The target is 2-methylisocitrate lyase, or a portion of it.

Target sequence: MNQLDKAIRFQALHQRDKAFVIPNPWDAGTARILASLGFEALATTSAGLAFSLGRRDAEGALTRAETLANAQQIVQATNLPVAADLENGFGDAPEVVAETIRLAAECGLVGGSIEDASGRKEQPIYDFSLSVERIAAAVESARSLPFPFVL

Starting minibinder sequence: MIYVLEGRTVDGRPLRREVDIADDASFPETVRELRRALEAVADRHDVATLEVIWPDGLPGLRVAN

Predicted starting complex, target first:
Amino acid sequence: MNQLDKAIRFQALHQRDKAFVIPNPWDAGTARILASLGFEALATTSAGLAFSLGRRDAEGALTRAETLANAQQIVQATNLPVAADLENGFGDAPEVVAETIRLAAECGLVGGSIEDASGRKEQPIYDFSLSVERIAAAVESARSLPFPFVL
Amino acid sequence: MIYVLEGRTVDGRPLRREVDIADDASFPETVRELRRALEAVADRHDVATLEVIWPDGLPGLRVAN
């Protein structure tokens, strides 16, 4: 099943009246087990990945490269559509967020989530205007893809 | 062991439910029971968010809309 077919299936899951349950594997092994249990899609987890690497989630220890490498391994482990926890997009600037979406699509992902947490204690949430620009950049990047990418 | 489901309805009311699963349950059995519990809450409420709060950092489950 190619990425377009997975993306269409994933979008359709969100358009149903009935909600669905999505599990969070942190590696290829857990992805295969969860797929065998009859789930319809998978989502990555930054907390699970950090813990599997012996790190604390609060320490912000994951790079974009580590996150996307993990996501790609999960994508390759099963035929299920996969969405990723993309944290804050791994940068403040809207253009970095847009780049992260394009790179996620290149890894075989069909969706992702972007949060507005800055990763800084002094201002833990981005200013509203910047947050709006970041969301707009993510949406524009996702819409430019040749398949539906669910945010 | 007690697992906690936390979330909110679409109108903003908090959702919280505890699920007691046998300590000797396998990982697949635990996942199946948590899936059933999440689906039961989602069937009774208009869920905006709902997820399992894992005590030990195990893989999470959540309702997606």

The structures and effects described here are unverified predictions from a structural model, not measurements.

The substitution R17S is predicted to leave binding to the target essentially unchanged. It replaces a long, positively charged side chain on the binder's second strand with a small polar one. The model cannot place either version reliably on the target, so there are no contacts to compare. The starting design remains the baseline.

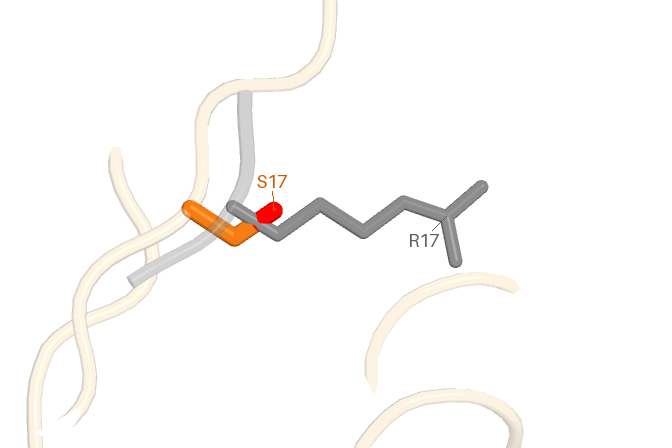
R17S in close-up, with the old side chain gray and the new one orange; target residues, blue in these views, are too distant here to be drawn. The close-ups each come from a single predicted structure, whose polar contacts are dashed; the text counts only contacts that most of the models share.

With R35L, predicted binding falls below the baseline. Position 35 lies in the binder's helix, where leucine is normally comfortable, and the substitution exchanges a charge for a medium-sized hydrophobic group. The binding mode is still uncertain, so the loss cannot be traced to any contact. Arg35 stays.

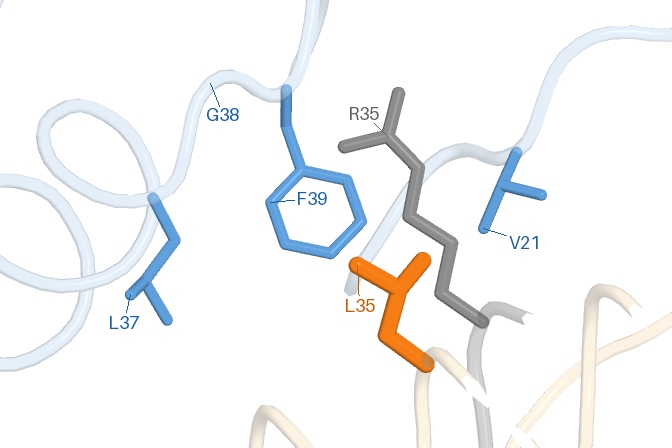
R35L with target residues Val21, Leu37, Gly38 and Phe39.

If V31M is engineered into the binder, the target is expected to find it much the same partner. Methionine is longer and more flexible than valine, but keeps this helix position hydrophobic. The extra reach yields no dependable placement on the target, and the substitution is set aside.

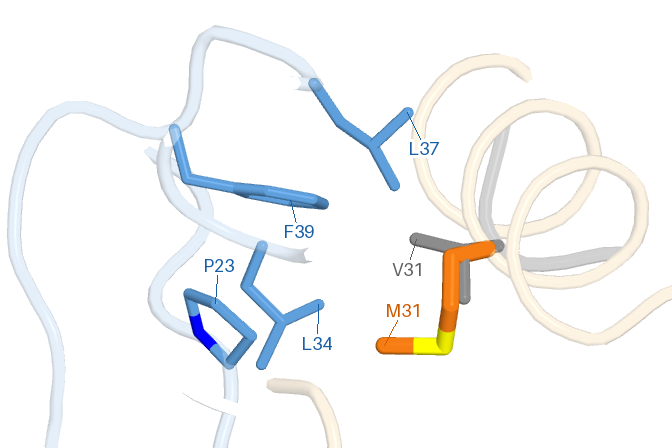
V31M with target residues Pro23, Leu34, Leu37 and Phe39.

R32E makes no appreciable difference to predicted binding. It reverses a charge on the binder's helix, which could matter if the residue faced a charged partner. With the docking unresolved before and after, no such partner can be identified. The baseline keeps Arg32.

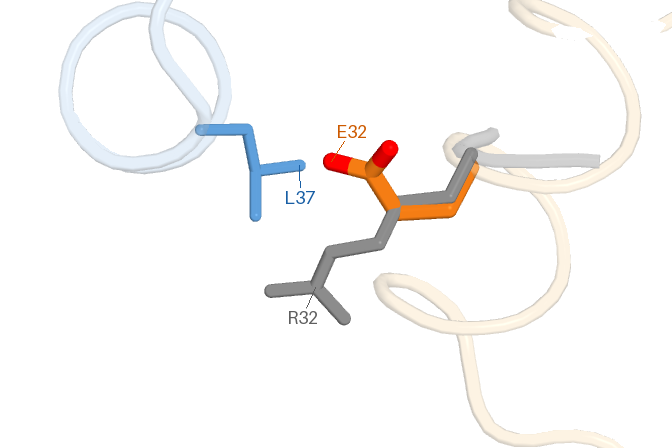
R32E with target residue Leu37.

For the double mutant F27L and L38Y, computed binding is down from the baseline. Both positions are in the binder's helix: one loses an aromatic ring, while the other gains a ring tipped with a hydroxyl. There is no trustworthy complex to explain the decline, and either substitution could be responsible. Neither is kept.

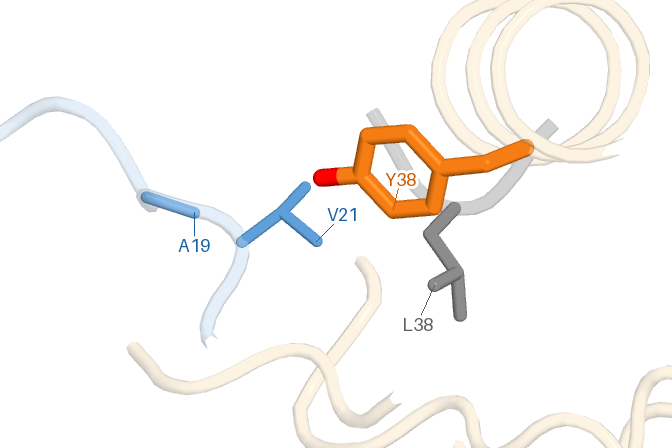
L38Y with target residues Ala19 and Val21.

Given R35I and A64R together, the binder is predicted to become a looser partner. The pair in effect moves a positive charge from the helix to the fourth strand, and leaves a β-branched residue, less suited to helices, at position 35. The mutant's placement remains unreliable and the two effects cannot be separated, so both are dropped.

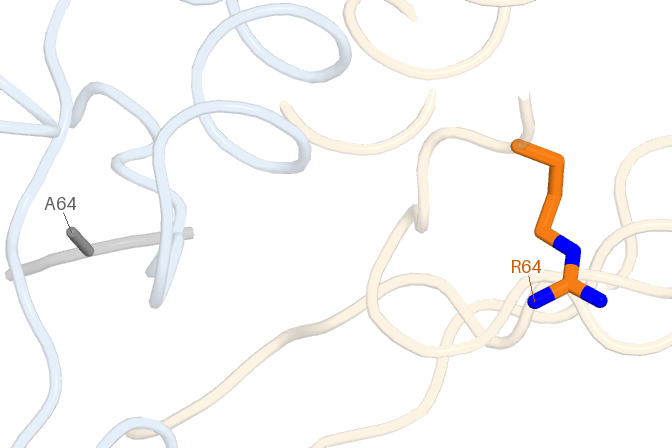
A64R, with the old binder laid onto the new pose and no target residue near enough to draw.

Combining F27Q with R35M weakens predicted binding. Within the binder's helix, an aromatic residue turns polar and a charged one turns hydrophobic. Methionine keeps much of arginine's length and flexibility, but the mutant finds no well-defined site, and contacts offer no explanation. The starting design is still the baseline.

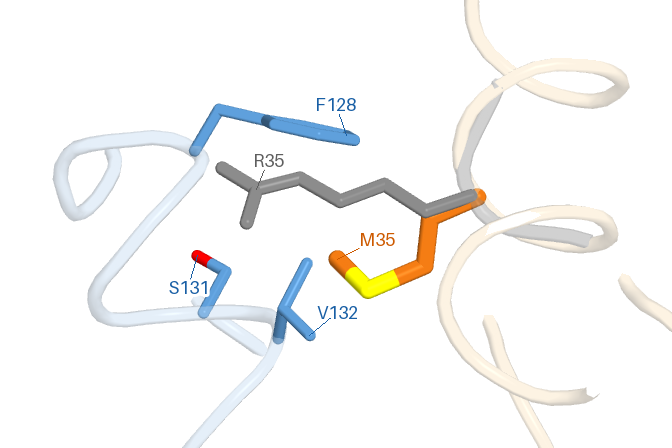
R35M, with the old binder laid onto the new pose, and target residues Phe128, Ser131 and Val132.

With A48E, modelled binding stays about level with the baseline. The substitution adds a negative charge to the binder's third strand. Neither alanine nor glutamate can be assigned a partner on the target while the docking is so uncertain, and Ala48 is retained.

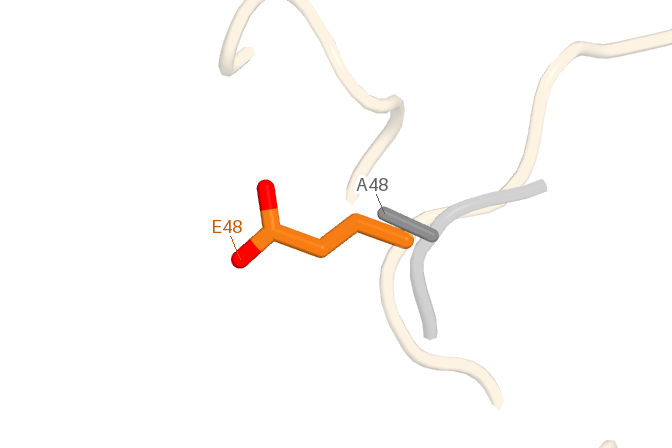
A48E, with no target residue close enough to be shown.

If R35S and L61G are introduced together, the target is expected to hold the binder more loosely. Both remove bulk, from the helix and the fourth strand respectively, and glycine also makes a strand more flexible. Lost packing surface is a plausible cause, but there is no reliable complex to confirm it or apportion the loss. The pair is discarded.

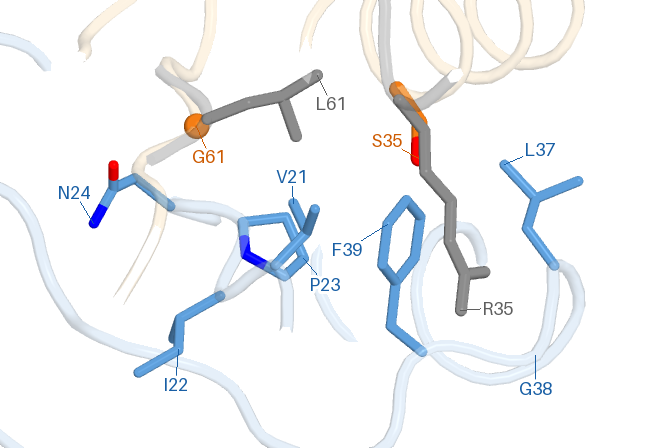
R35S and L61G with target residues Val21 through Asn24 and Leu37 through Phe39.

R35P is predicted to weaken binding. Proline lacks the amide hydrogen needed for helical hydrogen bonding and may distort the binder's helix. That would not account for the other losing mutants altered at this position, however, and the unresolved docking supplies no common cause. The baseline is unchanged.

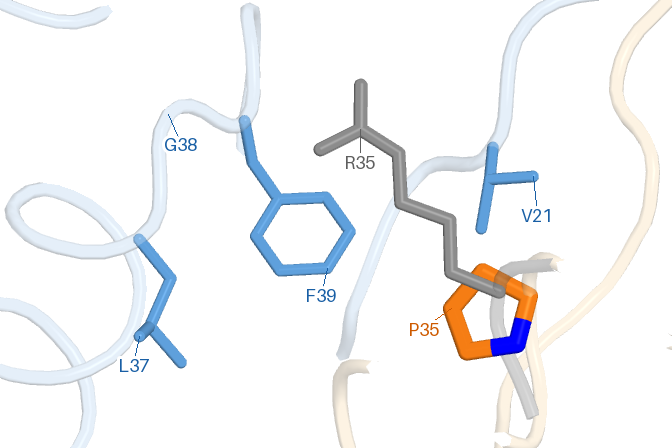
R35P with target residues Val21, Leu37, Gly38 and Phe39.

Pairing L61F with V63A sends computed binding below the baseline. These side chains lie two apart on the binder's fourth strand and should point the same way, one growing as the other shrinks. Alanine also favors strands less than valine does. Once again no credible binding mode emerges, so the cause stays open and neither substitution is adopted.

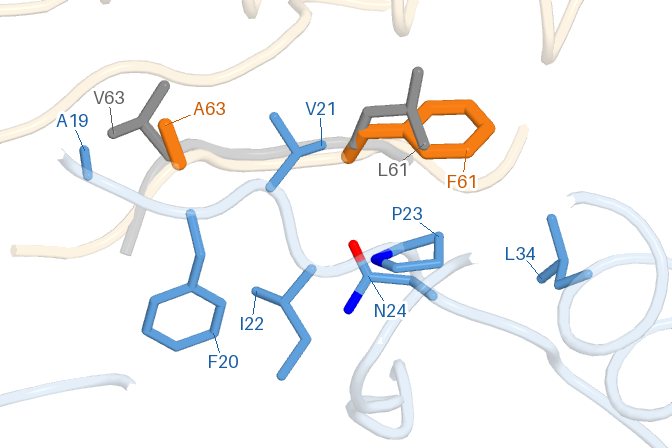
L61F and V63A with target residues Ala19 through Asn24 and Leu34.

With R35W and R62Y engineered into the binder, the target is predicted to find it a tighter partner. Where the baseline has no reliable placement, this mutant settles onto a defined site. Trp35, on the binder's helix, rests against the target's Val21, Gly38 and Phe39. Tyr62, on the fourth strand, makes no consistent contact with the target in this complex.

A broad, flat indole suits such a patch, since it can cover hydrophobic side chains and lie close to the backbone at a glycine. Mutants with leucine, isoleucine or methionine at position 35 all fare worse than the start, which suggests that hydrophobicity alone is insufficient. Still, neither substitution is tested alone, so the gain belongs to the pair. Both enter the new baseline.

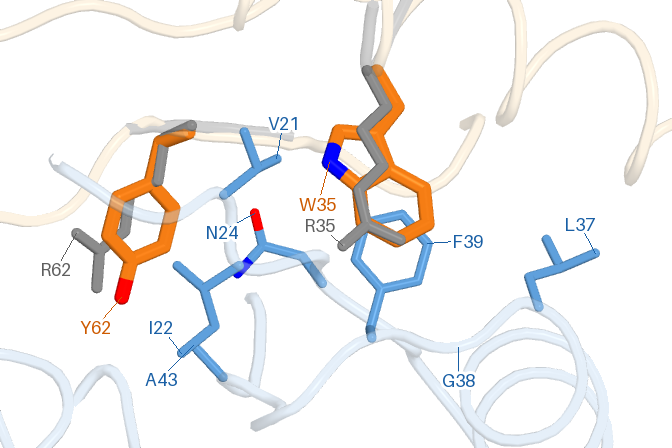
R35W and R62Y with target residues Val21, Ile22, Asn24, Ala43 and Leu37 through Phe39.

G60S leaves predicted binding about where it is. In the baseline, Gly60 on the binder's fourth strand has no persistent target contact. Ser60 forms a backbone-to-backbone hydrogen bond with the target's Asn24, along with further hydrogen bonding to that residue. New hydrogen bonds need not bring a net gain, perhaps because the polar groups must give up water to form them. Gly60 is kept.

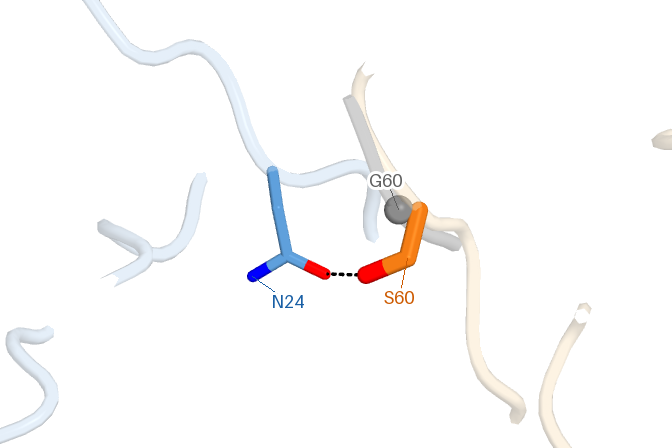
G60S with target residue Asn24.

For N65S, modelled binding is flat against the baseline. Asn65, the binder's C-terminal residue, has no stable contact, and serine only grazes the target's His14 and Ala19. Exchanging small polar residues at a chain end probably buries too little surface to matter. The baseline retains Asn65.

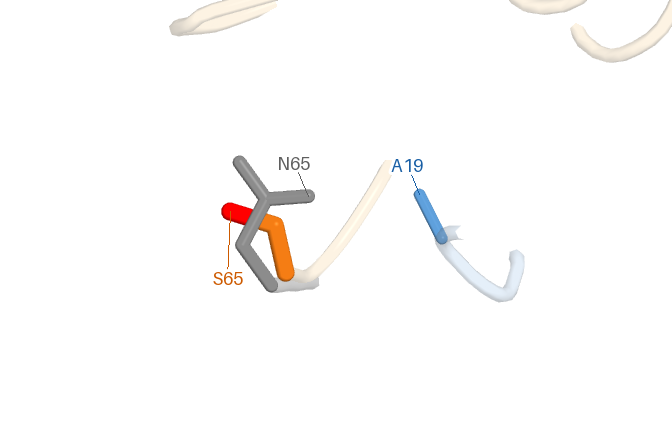
N65S with target residue Ala19.

If P59L is built into the binder, the target is expected to find it a far tighter partner. Both proline and leucine at this fourth-strand position lie against the target's Trp26, so the revealing changes are next door. The binder's Leu58 now packs against the target's Trp26 and Gly48, and the backbone of its Gly60 hydrogen-bonds to the target's Asn24. Meanwhile, the binder's Val31 loses touch with the target's Leu34.

Proline restricts the backbone, and replacing it may let this segment settle against the target while leucine preserves a hydrophobic surface for the tryptophan ring. Leu59 joins the baseline.

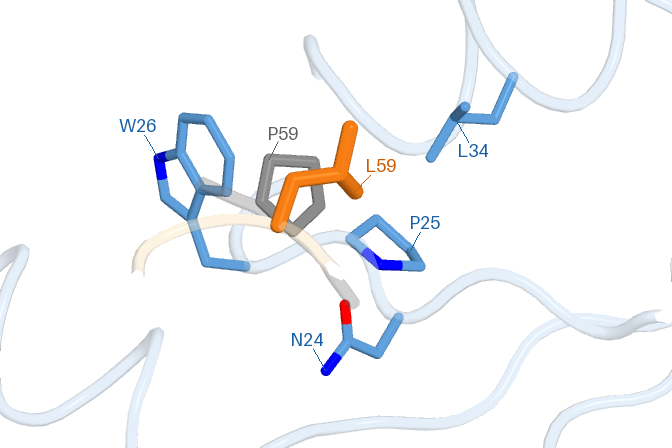
P59L with target residues Asn24, Pro25, Trp26 and Leu34.

L59Q greatly weakens predicted binding. Whereas Leu59 packs against the target's Trp26, glutamine leaves that ring and merely brushes Asn24. The binder's Gly60 loses its backbone hydrogen bond to Asn24, and the return of the contact between binder Val31 and target Leu34 does not compensate.

Glutamine frees the backbone much as leucine does, so removing proline cannot be the whole explanation for the earlier gain. Taken together, the three residues suggest that this position needs both a nonpolar side chain and an accommodating backbone. Leu59 stays.

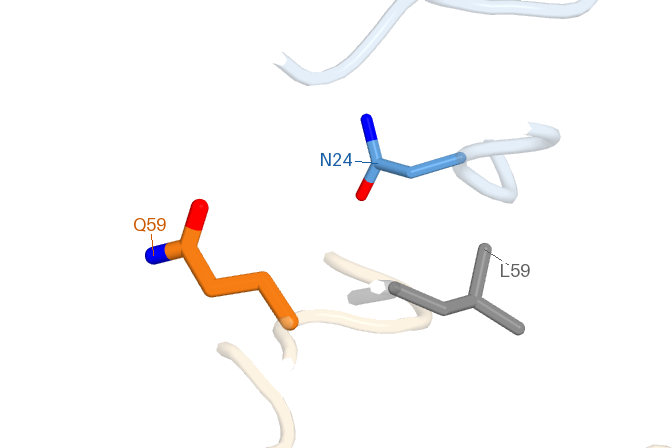
L59Q, with the old binder laid onto the new pose, and target residue Asn24.

With A64V, computed binding rises above the baseline. Ala64, on the binder's fourth strand, already shares a backbone hydrogen bond with the target's Phe20 and packs against it. Valine preserves both interactions and also reaches the target's Ile22, although the binder's Leu58 loses its contact with Gly48. Phe20 and Ile22 project from the same face of a target strand, and valine probably covers them better while its β-branching favors the extended backbone needed for pairing. Val64 is kept.

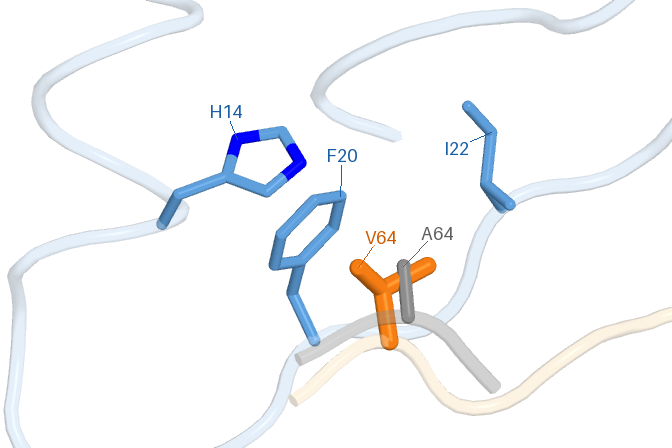
A64V with target residues His14, Phe20 and Ile22.

The best design overall carries R35W, P59L, R62Y and A64V. It is predicted to bind far better than the starting design, and its interface is modelled with confidence.

Final minibinder sequence: MIYVLEGRTVDGRPLRREVDIADDASFPETVRELWRALEAVADRHDVATLEVIWPDGLLGLYVVN

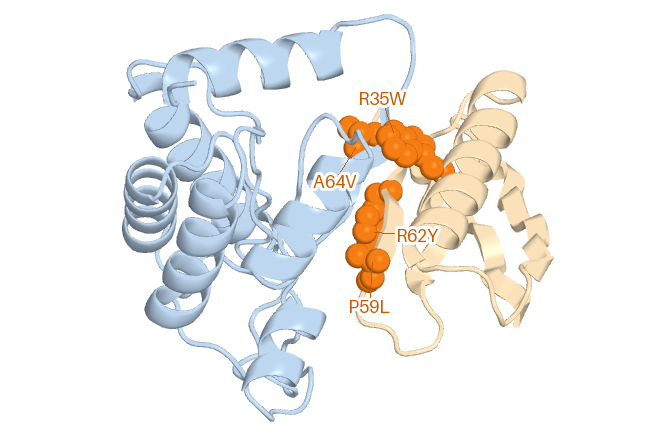
The whole final complex, with the target pale blue, the binder pale orange and the side chains that differ from the start as orange spheres.

The predictions favor a binder that pairs a strand with the target's stretch from Phe20 to Asn24. In the final design, binder residues Gly60, Tyr62 and Val64 make backbone hydrogen bonds with target residues Asn24, Ile22 and Phe20, respectively. Tyr62 now also packs against and hydrogen-bonds to Asn24. Hydrophobic side chains flank the pairing: Leu61 meets the target's Pro23 and Phe39, and position 64 does better with valine than alanine over Phe20 and Ile22. Asn65 rests on the target's Ala19, though serine served about as well when tried.

At the start of that strand, the model prefers leucine at binder position 59 to either proline or glutamine. Leu59 is not itself among the final complex's main contacts, so part of its value may lie in positioning its neighbors, including Leu58, which packs against the target's Trp26 and Phe51.

The binder's helix supplies a second nonpolar surface. Trp35 covers the target's Val21, Gly38 and Phe39, and Leu38 also meets Val21. Binder residues Phe27, Pro28 and Val31 between them cover the target's Ile33, Leu34, Leu37 and Phe39. A large aromatic residue is the favored choice at position 35, with the caveat that it is only tested alongside Tyr62.

The predictions argue against aliphatic residues, serine or proline at position 35, and against a polar or backbone-restricting residue at position 59. Mutants that replace Phe27, Leu38 or Leu61 also lose ground, though only in pairs and before any binding mode is established. Extra polar contacts at positions 60 and 65 bring no clear benefit. What the model rewards on this target is an open strand backbone with closely fitting hydrophobic side chains around it.